Engineer: Which surface of the target does the binder cover?

Analyst: The target is a deoxyribonuclease gamma-like protein from Centroberyx. A 75-residue minibinder pairs its second strand with the target's first and covers neighbouring helices. All structures and binding changes here are computed, with no laboratory measurement.

Engineer: The target sequence is: MKVASFNIQKFGINKVSDPNTLNILVKIVSRYDIIVILEVVDISGTSVKTLLDALNTVSRQHHYSLKISSRLGRTRYKEQFMFLYRDDLVDLVGSYQFDDLAIEREDIFARDPYILRFRCLNTVLKDLVMIPVHTKPEDSEKELDELYDVFQHVKRKWKTDNVTAVCRLLTVGFSVFQN

The starting binder is: MRFIYKNDAKKYFSDSNFKFIELLFKYGLIKLSPDDELEIIKAFDGYTYIQKAVARKDENGEKAIYIYAERYPNN

Predicted starting complex, target first:
């Protein structure tokens, strides 16, 4: 199983309307069985449909399905998590929009996780639960504690131990200069 | 658990990024079978940056997490 998270940075109309950018995005996304895309900012839904249609136009061996979260964030600058997956290889069997206020903790996530459960068609009894994380690495201990609570919640809710977090990379250019 | 860094993987990402990924593995928040591959991707300033993690056996036959990092021009 090849899974990925991809921060396209402000994924919207400007990116998909550039043919070179769209082609690069399709080439990247087409490598994976399941990919979560971060920073989806286009409220029209046009950018998401454009990418899905382009992906399914060029893909010969696989068909892709889409699942997208509600709009998330505490400011006017909302984002969505978007999953693209090869529906000939995996079934989507559950989805859950986490709300940390429901567990009576401080509102800790800038973007509450949108959690998906997949069933792998090629393996017996293999479910994969993916929890996308859109956080800063410098807050790792605090965010790890909070993510652990989310894991325990999801494990109880869905009665499975096969739960995997997927992370975004924080601004890679700044990290390169620090090394 | 042992982490093995390949292809100068630390060149493209901060130490705090790798510390966070290692903690996720150590606490069992990321689980990889030998058939699984996890990638984290960012396209920035004309390059695509890929961090990759795979579970393989090391030279002693023990499970290890191999971490690669690469960049490619988008052209």
């Amino acid at each position: 199983m090849k899974v990925a998270s991809f921060n396209i940075q402000k994924f919207g109309i400007n990116k998909v309307s550039d043919p070179n950018t769209l082609n690069i995005l399709v080439k990247i996304v087409s490598r994976y069985d399941i990919i979560v895309i971060l920073e989806v900012v286009d409220i029209s839904g046009t950018s998401v449909k454009t990418l899905l249609d382009a992906l399914n136009t060029v893909s010969r061996q696989h068909h892709y399905s889409l699942k997208i979260s509600s709009r998330l964030g505490r400011t006017r600058y909302k984002e969505q998590f978007m999953f693209l997956y090869r529906d000939d290889l995996v079934d989507l069997v559950g989805s859950y929009q986490f709300d940390d206020l429901a567990i009576e903790r401080e509102d800790i996530f800038a973007r509450d996780p949108y959690i998906l459960r997949f069933r792998c068609l090629n393996t017996v009894l293999k479910d994969l639960v993916m929890i996308p994380v859109h956080t800063k690495p410098e807050d790792s201990e605090k965010e790890l504690d909070e993510l652990y609570d989310v894991f325990q919640h999801v494990k109880r809710k869905w009665k499975t131990d096969n739960v995997t977090a997927v992370c975004r990379l924080l601004t890679v250019g700044f990290s390169v200069f620090q090394n | 658990m042992r982490f093995i860094y390949k292809n100068d993987a630390k060149k493209y990402f901060s130490d705090s990024n790798f510390k966070f990924i290692e903690l996720l593995f150590k606490y069992g928040l990321i689980k990889l079978s030998p058939d699984d591959e996890l990638e984290i991707i960012k396209a920035f300033d004309g390059y695509t940056y890929i961090q990759k993690a795979v579970a393989r056996k090391d030279e002693n036959g023990e499970k290890a997490i191999y971490i690669y990092a690469e960049r490619y021009p988008n052209n």

What does the binder mutation Leu29Phe do?

Analyst: Leu29, in a loop, rests against target Leu147, Tyr148 and Phe151. The variant ranks about the same and is not kept. Phenylalanine adds target Leu144 and a backbone hydrogen bond to Ala165, but leucine apparently covers this hydrophobic patch adequately.

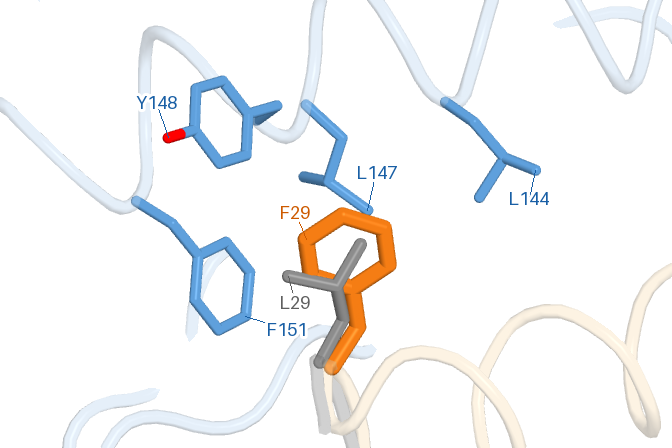
Leu29Phe beside target Leu144, Leu147, Tyr148 and Phe151, with the old side chain gray, the new orange and target residues blue. Here and below, any dashes link polar atoms that lie close in one sampled model; the text counts only contacts that most of the models share.

Engineer: And Thr48Ile?

Analyst: Thr48, on the third strand, only grazes target Ile28. Computed binding goes up sharply, making this the running best. Isoleucine settles against Ile28, the binder shifts, and its Ala43 backbone hydrogen-bonds to target Gln9. Replacing a hydroxyl with hydrocarbon probably suits this nonpolar spot.

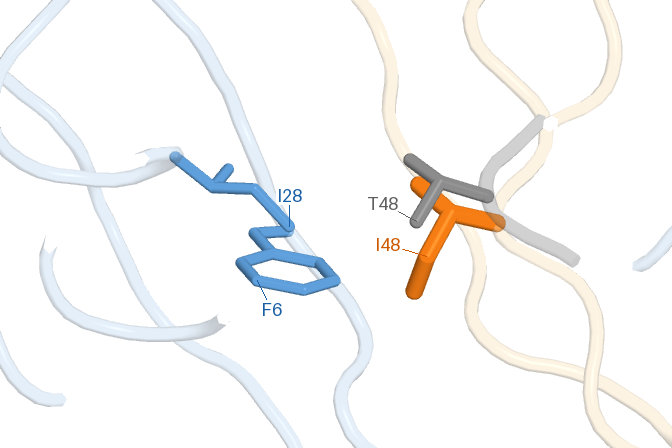
Thr48Ile beside target Phe6 and Ile28.

Engineer: What about Phe44Arg/Ile48Tyr?

Analyst: Phe44, on the second strand, brushes target Gln9, while Ile48 holds Ile28. The variant ranks far worse and is dropped. No reliable binding arrangement emerges. Tyrosine may be too bulky there, but the arginine could also be responsible.

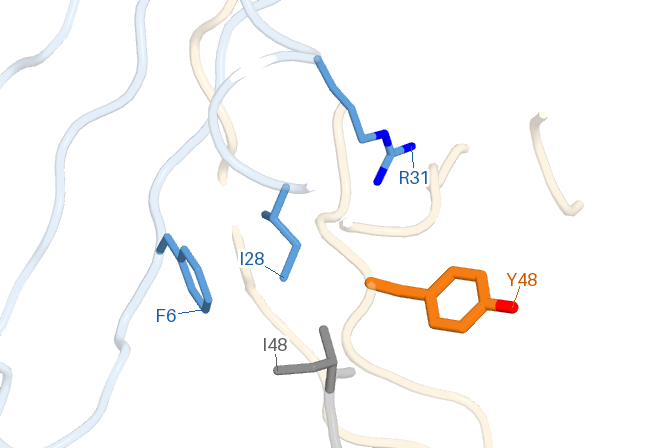
Ile48Tyr laid onto the earlier design's pose, near target Phe6, Ile28 and Arg31.

Engineer: How does Ser33Glu/Lys42Asp/Ala43Asp fare?

Analyst: Loop residue Ser33 skims target Lys126. On the second strand, Lys42 skims target Phe6 and Asn7, while Ala43 touches Ile8 and bonds through its backbone to Asn7 and Gln9. This is a better predicted binder and becomes the running best. In a shifted pose, Glu33 meets target Arg168, Asp42 makes only light contacts, and Asp43 keeps the backbone bonds while adding a salt bridge to target Lys15. That charge pair plausibly helps, though no mutation is isolated and binder Asp36 loses its bridge to Lys126.

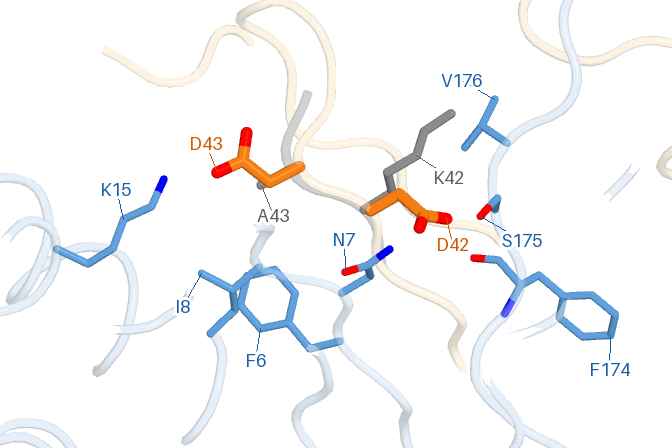
Ala43Asp and Lys42Asp near target Phe6, Asn7, Ile8, Lys15 and Phe174.

Engineer: What happens with Phe20Asn/Leu23Ile?

Analyst: Both first-helix residues lean on target Leu144, and Phe20 also reaches Ser140 and Phe174. Computed binding is about level, so the running best stands. Asn20 retains only Leu144 and Ile23 has no lasting contact, suggesting that the lost packing is dispensable.

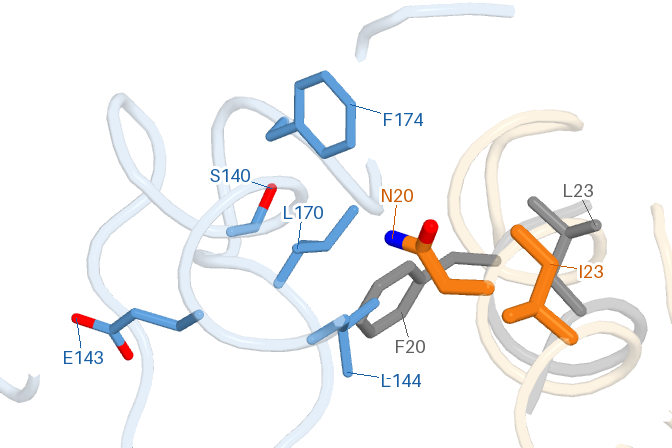
Phe20Asn and Leu23Ile near target Ser140, Leu144 and Phe174.

Engineer: And Tyr72Ile?

Analyst: Tyr72, on the fourth strand, has no regular target partner. The mutation is predicted to be harmless but is not kept. Isoleucine finds no partner either, which probably explains the indifference.

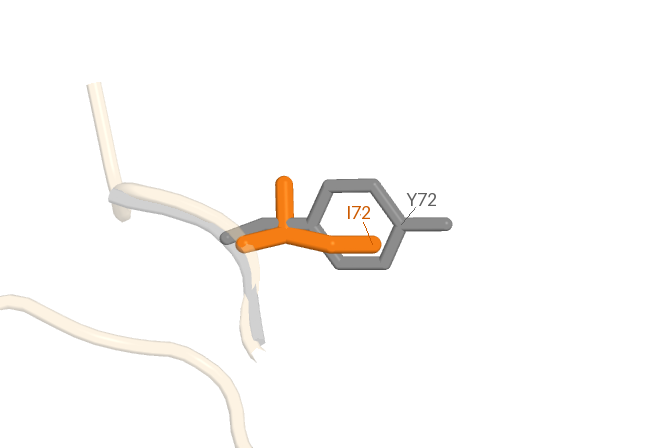
Tyr72Ile, with no target residue close enough to draw.

Engineer: What of Leu23Gln/Leu38Phe?

Analyst: Leu23 contacts target Leu144, and Leu38, on the pairing strand, contacts Val3. The variant ranks worse and is set aside. Gln23 still reaches Leu144, but Phe38 trades Val3 for target Val166 as the binder moves. The larger ring may disturb the strand's fit, although a polar glutamine beside Leu144 could also cost something.

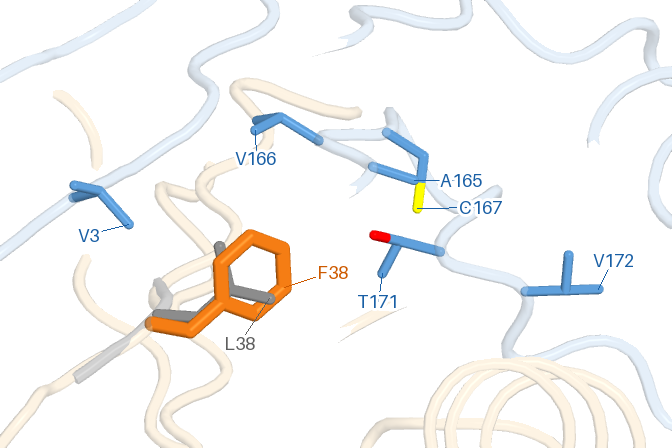
Leu38Phe near target Val3, Ala165, Val166 and Cys167.

Engineer: How about Phe20His/Glu39Asp?

Analyst: Phe20 touches target Ser140, Leu144 and Phe174. Glu39 pairs with the backbone of target Val3 and Ser5, forms a salt bridge to Arg31, and both touches and hydrogen-bonds to Tyr32. Computed binding goes up, giving a new running best. His20 keeps Ser140 and hydrogen-bonds to target Glu143. The shorter Asp39 keeps everything except the salt bridge, and binder Lys52 now sits near the like-charged Arg31. The histidine's bond may outweigh those apparent costs, but the two mutations cannot be judged separately.

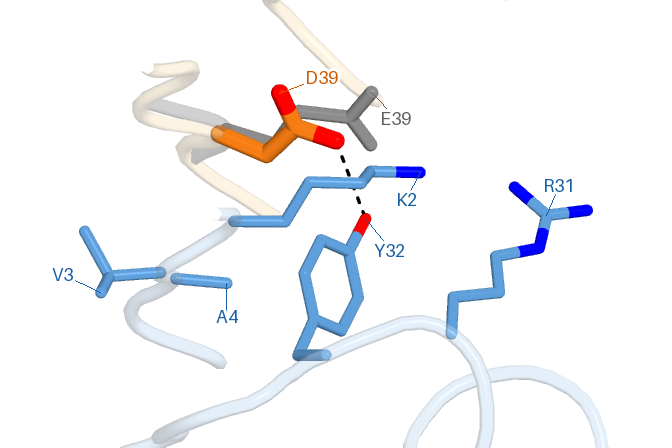
Glu39Asp near target Lys2, Val3, Arg31 and Tyr32.

Engineer: What does Leu38Lys/Ile40Leu do?

Analyst: Leu38 lies against target Val3, and Ile40, on the same strand, lightly touches Ser5. This is a far poorer predicted binder and is discarded. There is no trustworthy pose to inspect. Burying lysine's charge in a hydrophobic site is a plausible cause, as is losing isoleucine's strand-favoring branched shape.

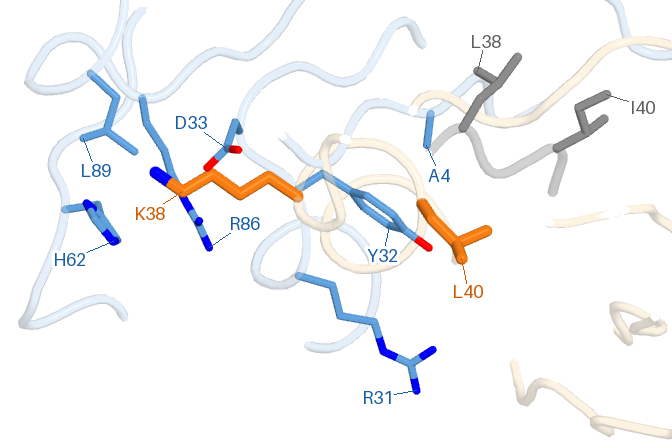
Leu38Lys and Ile40Leu laid onto the earlier design's pose, with target Ala4, Arg31 and Tyr32 among the residues drawn.

Engineer: And Ser16Glu?

Analyst: Ser16, in the first helix, makes no persistent target contact. The ranking hardly moves, and serine stays. Glutamate also lacks a partner. The binder shifts, gaining hydrogen bonds through Leu29 and Lys31 and losing Phe44's contact with target Phe177, changes that may offset one another.

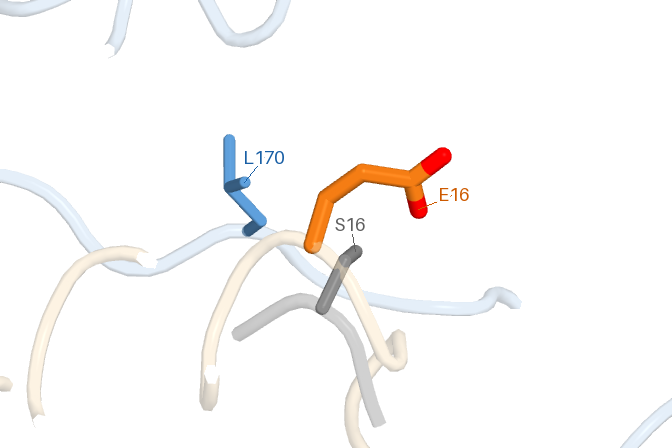
Ser16Glu with target Leu170.

Engineer: What about His20Asp/Glu33Ser/Ile41Val?

Analyst: His20 engages target Ser140 and Glu143, while Glu33 now has no stable partner. Ile41 pairs with the backbone of target Ser5 and Asn7 and rests on Phe6 and Tyr32. Computed binding goes down, so none is kept. Val41 preserves those contacts and Ser33 hydrogen-bonds to target Lys126, but Asp20 disengages, and binder Tyr27 leaves Leu144. Repulsion between Asp20 and Glu143 is one possible reason.

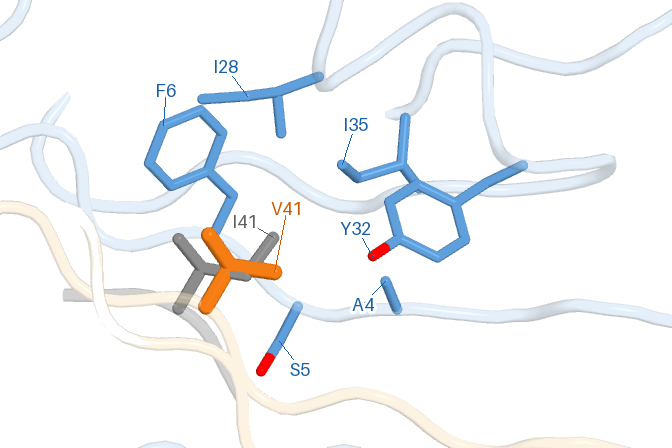
Ile41Val near target Ser5, Phe6, Ile28 and Tyr32.

Engineer: How does Leu29Trp/Ile30Val/Asp35Glu compare?

Analyst: Leu29 covers target Leu144, Leu147, Tyr148 and Phe151, its neighbour Ile30 has no steady contact, and Asp35 grazes target Met1. The set is predicted to be harmless but is not adopted. Trp29 keeps the patch and adds target Cys167, while Val30 and Glu35 make only glancing contacts. The patch seems to accept larger hydrophobic groups without rewarding them.

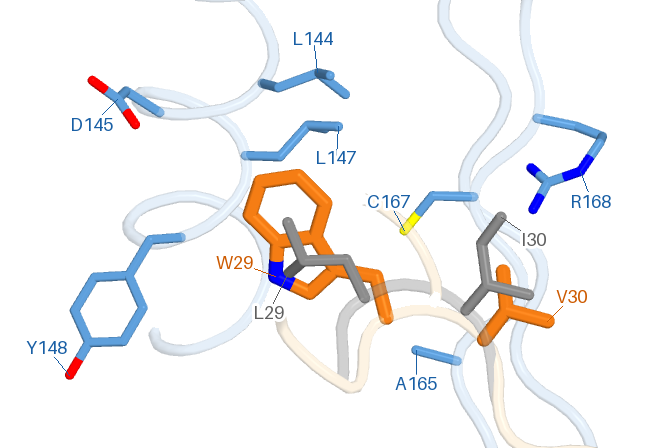
Leu29Trp and Ile30Val near target Leu144, Leu147, Tyr148 and Cys167.

Engineer: And His20Tyr/Leu29Gln/Asp36Ile?

Analyst: His20 meets target Ser140 and Glu143, Leu29 covers that same patch, and Asp36 hydrogen-bonds to the backbone of target Met1. The combination is predicted to be harmful and is dropped. Tyr20 exchanges Glu143 for target Thr135 and Leu144, Gln29 retains only Phe151, and Ile36 loses the hydrogen bond. Uncovering the hydrophobic patch probably hurts, though the other mutations may contribute.

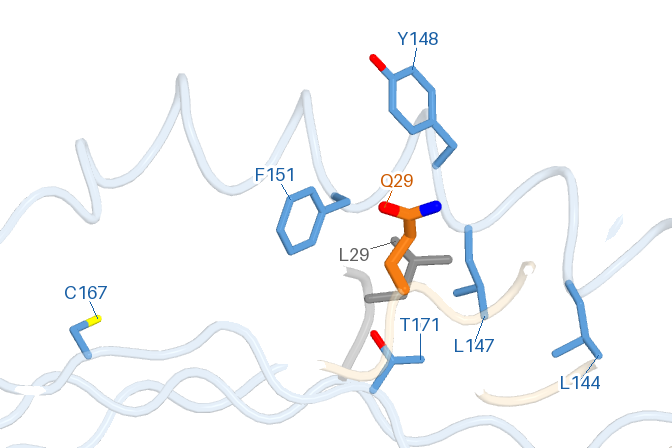
Leu29Gln beside target Leu144, Leu147, Tyr148 and Phe151.

Engineer: What comes of Pro34Leu/Glu37Gln/Asp43Glu?

Analyst: Loop residue Pro34 has no consistent partner. Glu37 pairs with the backbone of target Met1 and Val3 and touches Lys2, while Asp43 bonds to target Asn7, Gln9 and Lys15. Computed binding is essentially unchanged, and the running best stays. Leu34 remains free, the other contacts survive, and Glu43 adds a bond to Gln9. Backbone pairing apparently tolerates these similar side chains, and either acid reaches Lys15.

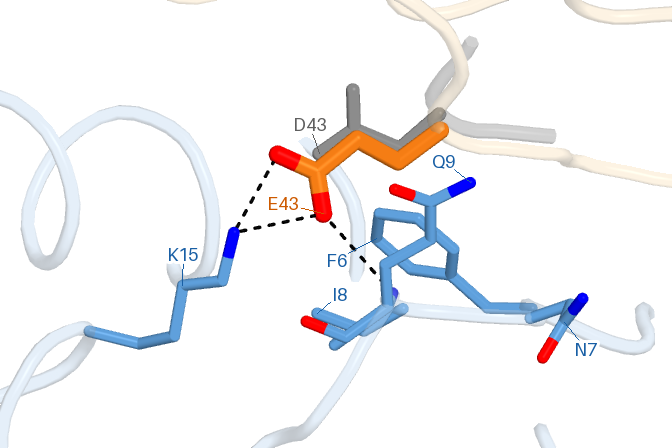
Asp43Glu near target Asn7, Gln9 and Lys15.

Engineer: What about Glu37Gln/Asp42Asn/Phe44Tyr?

Analyst: Glu37 lies along target Met1 to Val3, Asp42 brushes Asn7, and Phe44 rests on Phe177. The variant ranks about the same and is not carried forward. Gln37 keeps its contacts, while Asn42 and Tyr44 both settle on target Phe174, probably an even exchange of aromatic partners.

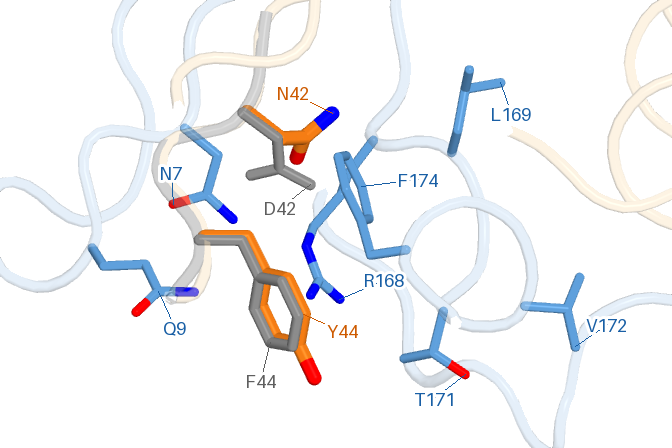
Asp42Asn and Phe44Tyr near target Asn7, Gln9 and Phe174.

Engineer: Which design is best overall?

Analyst: The one carrying Phe20His/Ser33Glu/Glu39Asp/Lys42Asp/Ala43Asp/Thr48Ile, which is expected to be a far stronger binder than the start. Its sequence is: MRFIYKNDAKKYFSDSNFKHIELLFKYGLIKLEPDDELDIIDDFDGYIYIQKAVARKDENGEKAIYIYAERYPNN

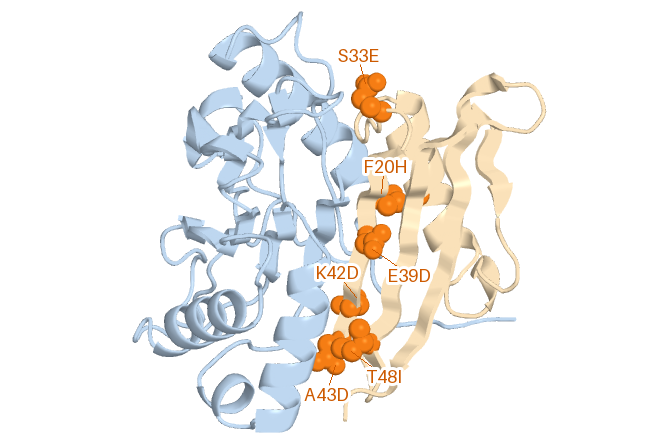
The final complex, with the target pale blue, the binder pale orange and side chains that differ from the start as orange spheres.

Engineer: So what does this target want from a binder?

Analyst: The predictions favor a strand whose positions 37, 39, 41 and 43 pair with the target backbone from Met1 to Asn7, supported by hydrophobic side chains. Binder Ile48 against target Ile28 has the clearest evidence. Binder Leu38 covers Val3, Ile41 covers Phe6 and Tyr32, and leucine or an aromatic at 29 suits the patch around target Leu147. An acid at 43 facing target Lys15 and histidine at 20 facing Glu143 also look favorable, though both arrive with other mutations.

The predictions argue against glutamine at 29, aspartate at 20, lysine or phenylalanine at 38, and tyrosine at 48. Each appears only alongside other mutations, so each is a suspect rather than a proven cause.